# Mutating a nanobody against a cold-shock protein

The target is a cold-shock protein from Cellvibrionales: MNLSNVSFSLPRRRKAAEGREIGTVKWFSGSKGFGFITRDNGEEIFVHFRSMQKDSKRLGPGLDVEYAIVEGDKGPEAADVVVV

The starting nanobody, numbered sequentially like the target: QVQLQESGGGLEQPGGSLRLSCATSGVTSNLLGLGWYRQAPGKQRELVATFGIDDEIYYADFVEGRFTISRDNAKNTVYLQMNGLRPEDTAVYYCHALLLRIDVWGTSDYWGQGTQVTVSS

The two are predicted to dock like this:
Amino acid sequence: MNLSNVSFSLPRRRKAAEGREIGTVKWFSGSKGFGFITRDNGEEIFVHFRSMQKDSKRLGPGLDVEYAIVEGDKGPEAADVVVV
Amino acid sequence: QVQLQESGGGLEQPGGSLRLSCATSGVTSNLLGLGWYRQAPGKQRELVATFGIDDEIYYADFVEGRFTISRDNAKNTVYLQMNGLRPEDTAVYYCHALLLRIDVWGTSDYWGQGTQVTVSS
Repeated sequence: MNLSNVSFSLPRRRKAAEGREIGTVKWFSGSKGFGFITRDNGEEIFVHFRSMQKDSKRLGPGLDVEYAIVEGDKGPEAADVVVV
Repeated sequence: QVQLQESGGGLEQPGGSLRLSCATSGVTSNLLGLGWYRQAPGKQRELVATFGIDDEIYYADFVEGRFTISRDNAKNTVYLQMNGLRPEDTAVYYCHALLLRIDVWGTSDYWGQGTQVTVSS
């Protein structure tokens, strides 16, 4: 569901596709090949460079992304990351 | 243990300048970022400018070349030079340090107390 084109009397959350979440890049390093995304609940989730779409080498703080969650060695990780 | 102390805020007119300073202590080698955020009334805290690792610098789009982040490692101080100030730059400005956690994937945020910048309309 898209964000409404009408005015907001109350904030509306952006909806992700089923099984996915929308979050905001907290930190990312292209040279180190990983980063962190802040989830809507305030938790952080790890993202590896290989989990991003082509041409996402320069993710910066503040960019909104959509992703799936998979289990990694140290807990959940973002997969199939798309800038939105 | 990490301590951040901002100074240099104040009241300015549109087009004016201010230089913010942040004295740092207790910052360790796992530093991922050191820089500035701001929060205007009724809005979420947002990135202004930050040093990353490997001498990377990030500026928010709204900065539009008007602000410059710098640091003096001998004084353990990071600065934000703010030029071309506009009324929409009115906010509390916070120094921020981001450190990598080792035990689990995650980061730790450290914030100063903030310094008010007010640009008259």

All structures and outcomes here come from computed predictions, not from measured binding.

Mutant 1. The D109E variant's predicted affinity for the target decreases. In the parent, Asp109 of CDR3 forms a salt bridge with the target's Lys26 while lying close to the like-charged Glu44. Glutamate keeps the charge but reaches one carbon farther, which may fit poorly between those two residues. The mutant cannot be placed reliably on the target, so this is only an inference. Asp109 stays.

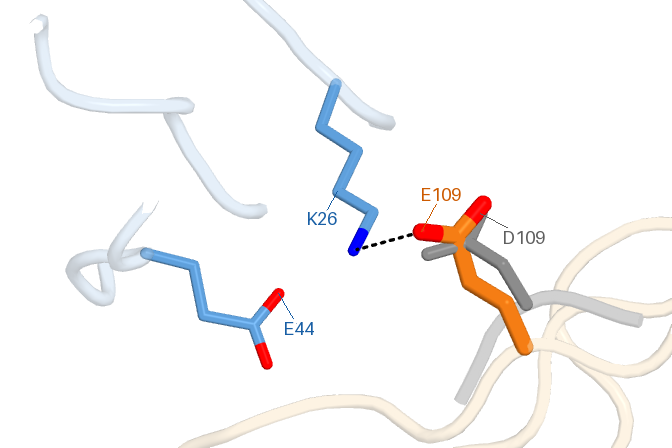
D109E beside the target's Lys26 and Glu44, with the old side chain in gray, the new one in orange and target residues in blue. These views use one predicted model apiece and draw its polar contacts as dashes; some don't hold up in repeat predictions, and the text doesn't count them.

Mutant 2. If the binder is edited by G52N+G106M, it is predicted to bind the target more strongly. Gly52 in CDR2 has no stable contact, whereas Asn52 lies against the target's Trp27 and hydrogen-bonds to both that residue and the backbone of Phe28. Met106 in CDR3 only grazes the target's Phe36 and Glu44, as the glycine did. Elsewhere, the binder's Leu32 reaches Phe34 and its Tyr58 bonds to the backbone of Pro61. The asparagine's amide, well suited to pairing with a strand, is a plausible source of the gain, but neither mutation is tested alone. This mutant becomes the parent.

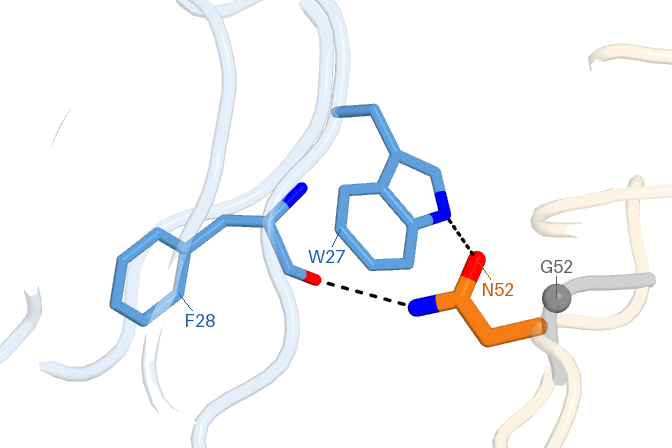
G52N with the target's Trp27 and Phe28.

Mutant 3. What L32M+L100F+V104M does to predicted binding is weaken it greatly. In the parent, Leu32 of CDR1 rests on the target's aromatic Trp27, Phe34 and Phe36, and its backbone hydrogen-bonds to Trp27. In CDR3, Leu100 also leans on Phe36, while Val104 just brushes Lys74. The replacements are all hydrophobic but longer or bulkier, so they may crowd this surface. With no trustworthy model of the complex, the loss cannot be traced to any one of them. The parent is kept.

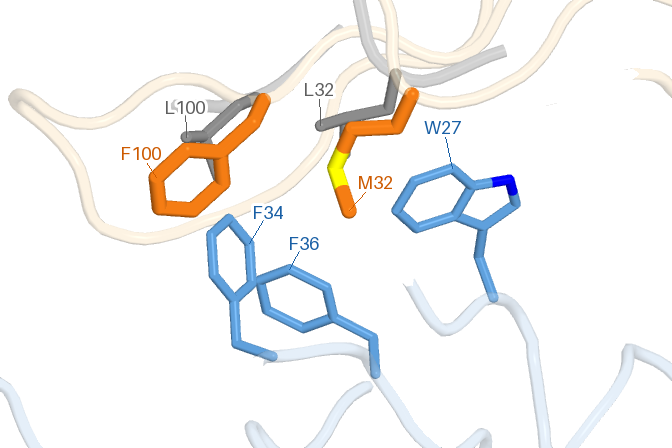
L32M and L100F with the target's Trp27, Phe34 and Phe36.

Mutant 4. Following E56Y+I102P+W105R, the binder is expected to bind more strongly. In CDR3, Arg105 lies along the target's Phe46 and Lys74 as the tryptophan did, and adds a salt bridge to Glu77 and a hydrogen bond to the backbone of Gly75. Arginine can pack with its long stem while its tip finds polar partners, which may explain the gain, though it is not isolated here. Tyr56 in CDR2 gives up the glutamate's salt bridge to the target's Arg58, and Pro102 in CDR3 gives up the isoleucine's backbone hydrogen bond to Lys74. The Leu32–Phe34 contact and the Asn52–Trp27 and Tyr58–Pro61 hydrogen bonds (binder residue first) also lapse. All three mutations are carried forward.

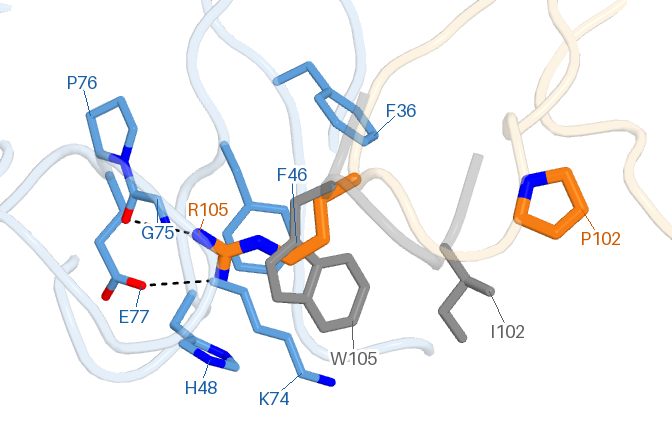
W105R and I102P near the target's Phe46, Lys74, Gly75 and Glu77.

Mutant 5. Summary for L32Y: a large predicted setback. Tyr32 in CDR1 keeps the leucine's backbone hydrogen bond and packing with the target's Trp27, but loses touch with Phe36. Farther off, the binder's Arg105 loses its bond to Gly75, and its Asp109 sits near the like-charged Glu44. A rigid ring may fit this spot less well than a compact leucine and nudge the whole binder out of position. Leu32 stays.

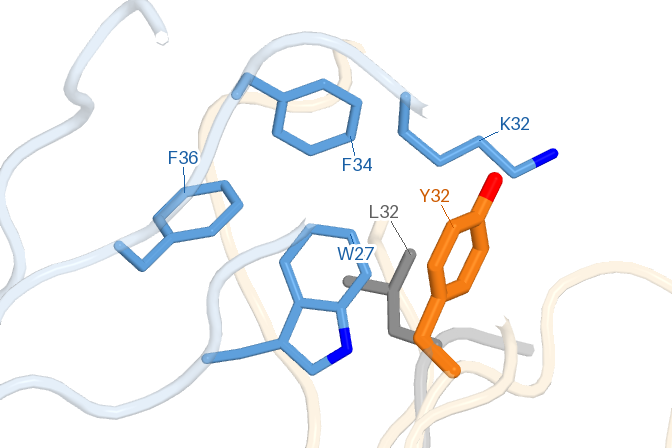
L32Y with the target's Trp27, Lys32, Phe34 and Phe36.

Mutant 6. The L99Q variant's predicted affinity is essentially maintained. Neither leucine nor glutamine at this CDR3 position makes a lasting contact with the target, which probably explains why a switch from nonpolar to polar matters so little. The parent keeps Leu99.

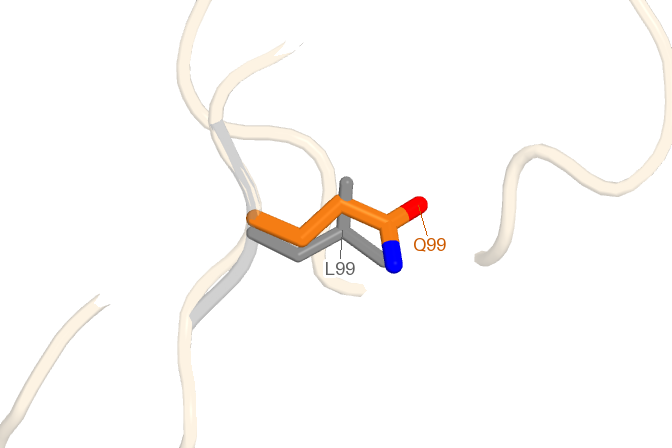
L99Q, with no target residue near enough to be drawn.

Mutant 7. With I53Y+D109L, the binder is predicted to bind less strongly. Tyr53 in CDR2 rests against the target's Lys32 just as the isoleucine did. Leu109 still touches the target's Lys26 but, being uncharged, cannot form the aspartate's salt bridge. The binder's Leu32 picks up the target's Lys32 and Asn52 regains its bond to Trp27, while the binder's Asp54 loses one to Ser29. The missing charge pair is a likely cause, although this mutant cannot separate the two mutations. Neither is kept.

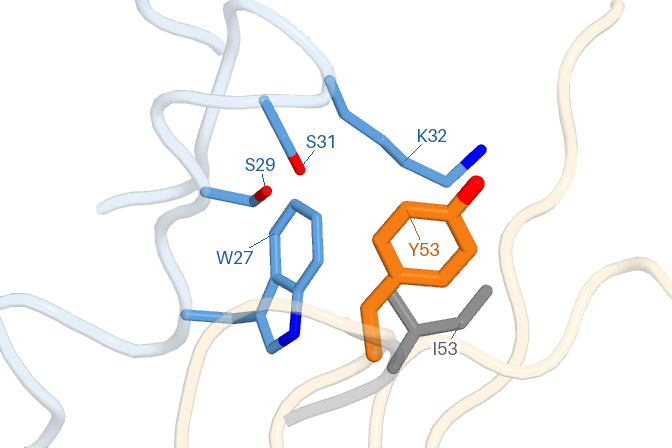
I53Y with the target's Trp27, Ser29, Ser31 and Lys32.

Mutant 8. What G33A does to predicted binding is strengthen it. Glycine and alanine at this CDR1 position both make only glancing contact with the target's Trp27, so the contacts do not explain the gain. Alanine allows fewer backbone shapes than glycine and might steady the loop next to Leu32. This mutant becomes the parent.

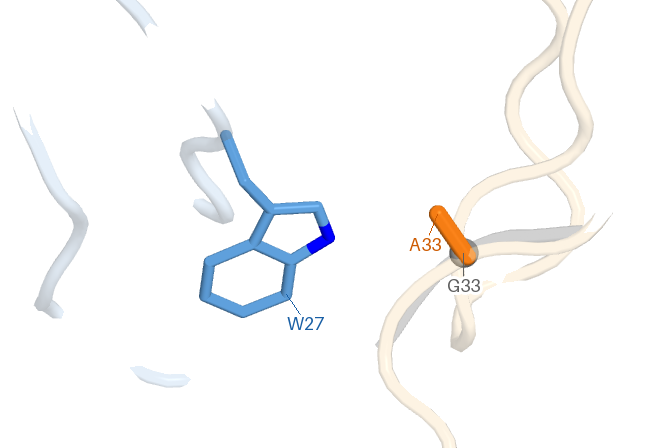
G33A beside the target's Trp27.

Mutant 9. Following D54L+Y58H+T107R, the binder is expected to bind much more weakly. All three sites are engaged in the parent. In CDR2, Asp54 hydrogen-bonds to the target's Ser29 and Ser31, while Tyr58 covers Gly60 and Pro61 and bonds to the backbone of Leu59. In CDR3, Thr107 hydrogen-bonds to the target's Lys26 and Glu44 and nestles against Phe36 and Glu44. A leucine side chain cannot hydrogen-bond, histidine is shorter than tyrosine, and arginine would bring bulk and positive charge close to Lys26. Any of these could hurt, and no dependable binding mode emerges to tell them apart. The parent stands.

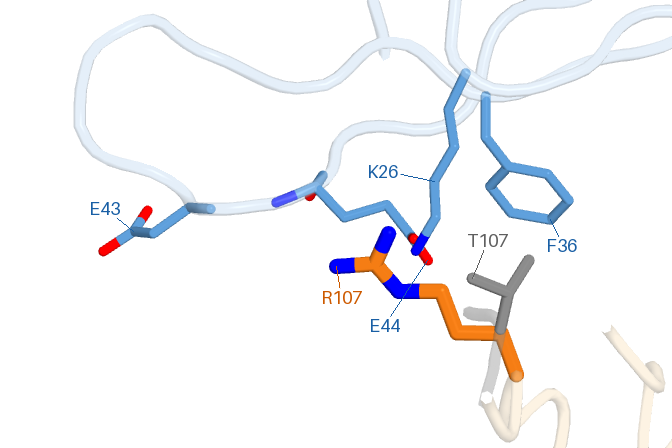
T107R, laid onto the parent's pose, with the target's Lys26, Phe36, Glu43 and Glu44.

Mutant 10. Summary for L32E+T50V: a large setback in predicted affinity. The binder's Glu32 still touches the target's Trp27 and forms a salt bridge with the target's Lys32, but the backbone hydrogen bond to Trp27 is gone. Val50 in CDR2, like the threonine, only skims Pro61. The binder's Asn52 stops packing against Trp27, while its Leu98 and Leu100 pick up Lys26 and Trp27, respectively. A charged side chain may disturb the fit around the tryptophan by more than a salt bridge can repay, though T50V could also contribute. Both are dropped.

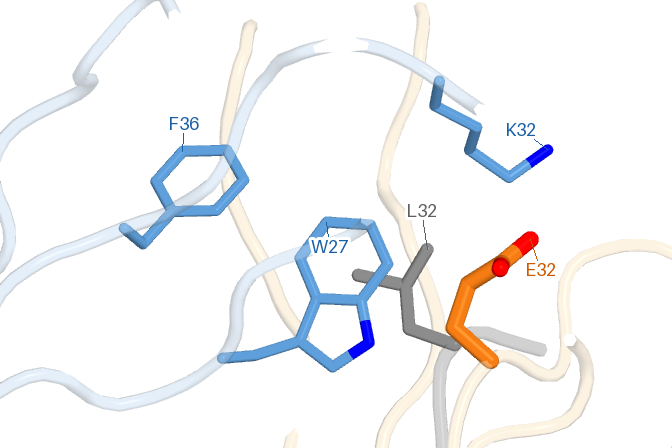
L32E with the target's Trp27, Lys32 and Phe36.

Mutant 11. The D109L variant's predicted affinity decreases sharply. The salt bridge from CDR3 to the target's Lys26 disappears, and this time the leucine finds no stable contact in its place. Leucine is branched like aspartate but uncharged, while the glutamate of mutant 1 is charged but longer. Together they suggest that the site needs both the negative charge and the short reach. Asp109 stays.

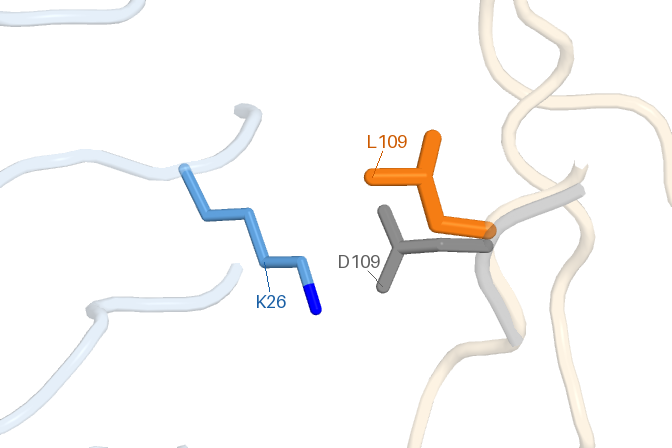
D109L beside the target's Lys26.

Mutant 12. If the binder is edited by L98T, it is predicted to bind less strongly. Leu98 in CDR3 presses against the target's Trp27, whereas the shorter, more polar threonine leaves that ring and merely grazes Lys26. The loss of hydrophobic cover on the tryptophan is the likely reason. Leu98 stays.

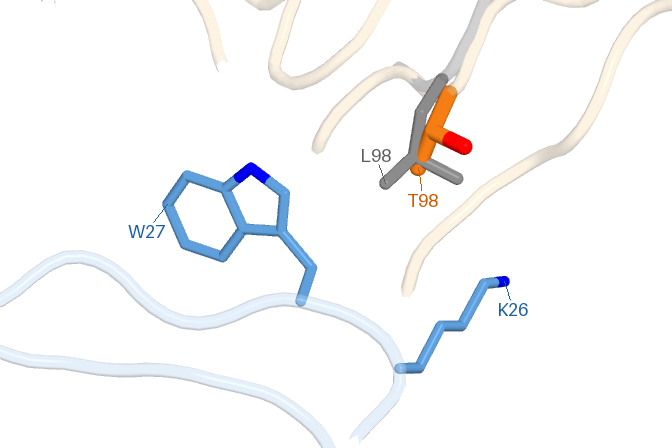
L98T with the target's Lys26 and Trp27.

Mutant 13. What S108T does to predicted binding is leave it about as it is. Although this CDR3 position lies between the binder's well-connected Thr107 and Asp109, neither serine nor threonine engages the target, so the extra methyl group apparently has little to act on. Ser108 is retained.

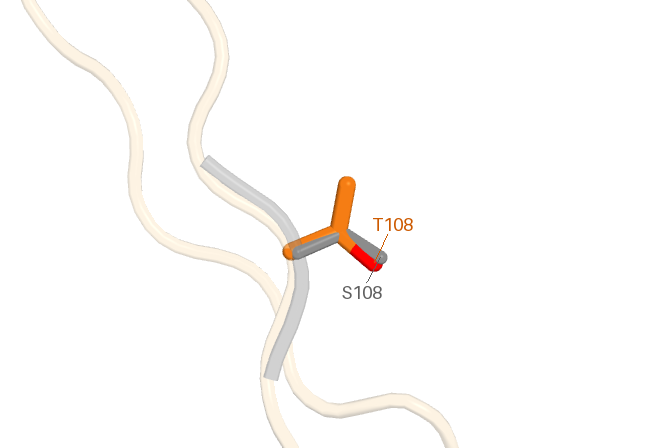
S108T, with no target residue within drawing range.

Mutant 14. Following L34I, the binder is expected to bind about as strongly as before. The mutation swaps one hydrophobic isomer for another in CDR1, and neither holds a contact with the target. The parent keeps Leu34.

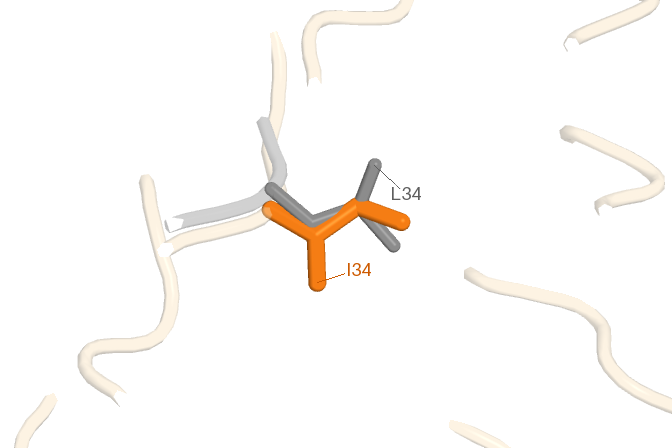
L34I, with no target residue close enough to show.

Mutant 15. Summary for Y56F: a neutral change in predicted affinity. Tyr56 in CDR2 has no consistent partner, while Phe56, lacking the hydroxyl, settles against the target's Arg58. The added contact brings no clear benefit, which suggests that this position carries little of the interface. Tyr56 stays.

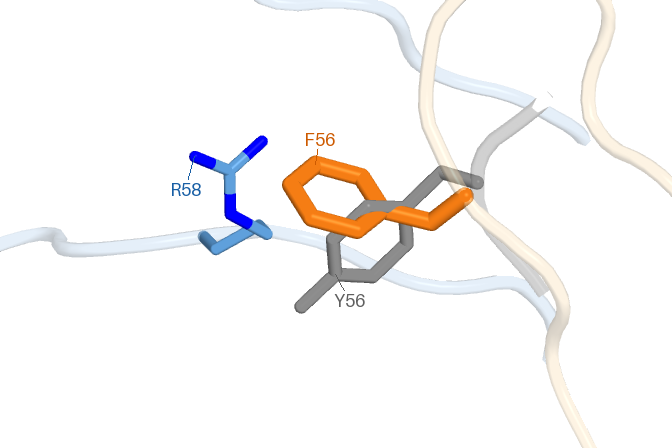
Y56F beside the target's Arg58.

Mutant 16. The D54T+Y56D+M106Y variant's predicted affinity decreases. In CDR2, Thr54 only brushes the target's Ser29 and Ser31, to which the aspartate hydrogen-bonded, and Asp56 finds no steady partner, like the tyrosine before it. In CDR3, Tyr106 lies against the target's Glu44 as the methionine did, and the binder's Val104 gains contact with Phe34. A carboxylate is a good acceptor for serine hydroxyls, so its removal from position 54 is a plausible but unisolated cause. The parent is kept.

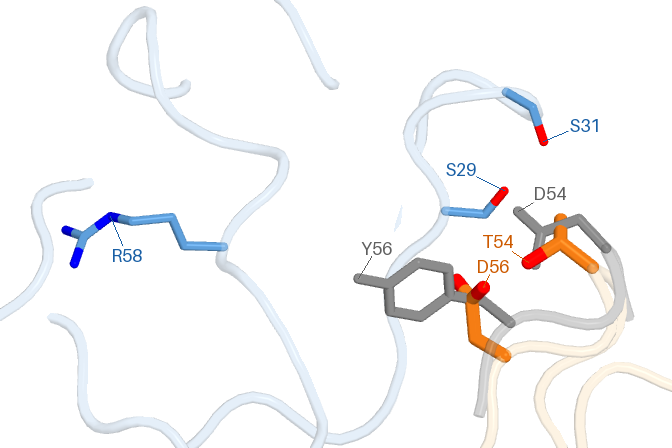
D54T and Y56D with the target's Ser29, Ser31 and Arg58.

Mutant 17. With M106N+T107V+D109Q, the binder is predicted to bind far less strongly. All three mutations are in CDR3. Asn106 loosens the methionine's contact with the target's Glu44. Val107 still fits against Phe36 and Glu44, but it lacks threonine's hydroxyl, and the hydrogen bonds to Lys26 and Glu44 vanish, including the backbone one. Gln109 hydrogen-bonds to those same residues in place of the salt bridge. New contacts from the binder's Leu32 to Phe36, and from its Tyr37 and Leu98 to Lys26, do not make up the difference. The polar network probably matters more than shape alone, though the blame cannot be divided. None of the three is kept.

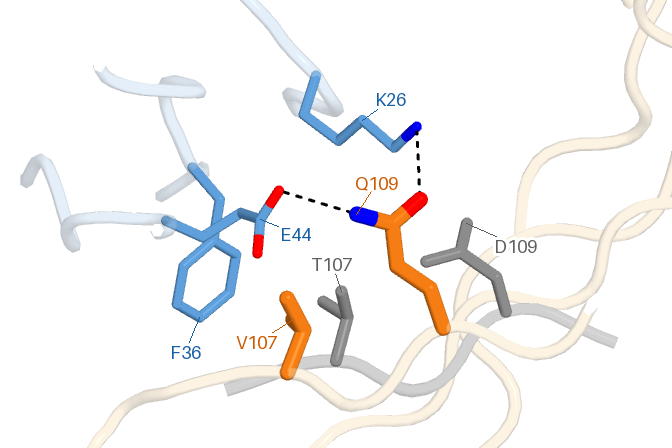
T107V and D109Q with the target's Lys26, Phe36 and Glu44.

The best design overall is mutant 8, which carries G33A+G52N+E56Y+I102P+W105R+G106M. It is predicted to bind far more strongly than the starting nanobody, and its modelled interface is moderately confident.

Its sequence is: QVQLQESGGGLEQPGGSLRLSCATSGVTSNLLALGWYRQAPGKQRELVATFNIDDYIYYADFVEGRFTISRDNAKNTVYLQMNGLRPEDTAVYYCHALLLRPDVRMTSDYWGQGTQVTVSS

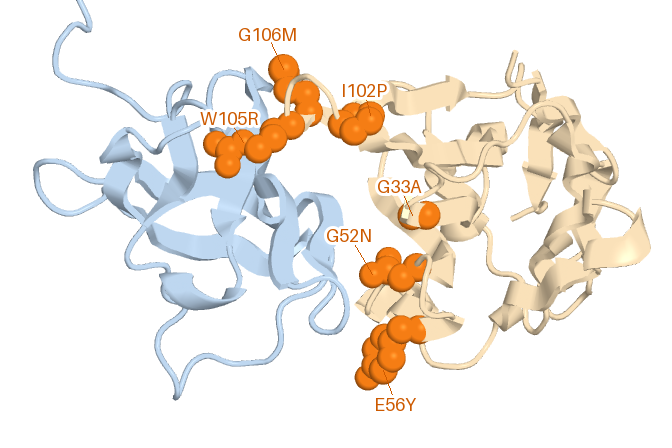
The final complex, with the target in pale blue, the binder in pale orange and the side chains that differ from the start as orange spheres.

The predictions favor a binder that covers the target's aromatic strand residues with medium-sized hydrophobic side chains: leucines at binder positions 32 and 98 on Trp27, and at 100 on Phe34 and Phe36. Beside them, they favor alanine over glycine at binder position 33, and the best design has an asparagine at 52 that bonds to Trp27 and the Phe28 backbone.

Around that patch, the predictions favor closely matched polar partners. The target's Lys26 pairs with a short, acidic Asp109, and both Lys26 and Glu44 bond with Thr107. The target's Ser29 and Ser31 take hydrogen bonds from Asp54, and its Phe46 and Glu77 accommodate the long, positive Arg105. The binder's Tyr58 and framework Leu47 cover the target's loop at Pro61. The support for Asn52, Asp54, Tyr58, Leu100, Arg105 and Thr107 comes only from combined mutations and is less certain.

The changes to avoid, by these predictions, are a bulky ring at binder position 32 and probably a charge there too, a smaller polar residue at 98, a longer or uncharged residue at 109, and probably any loss of hydrogen bonding at 54 or 107. The substitutions L34I, Y56F, L99Q and S108T, at positions where the parent makes no steady contact, offer little predicted gain or loss.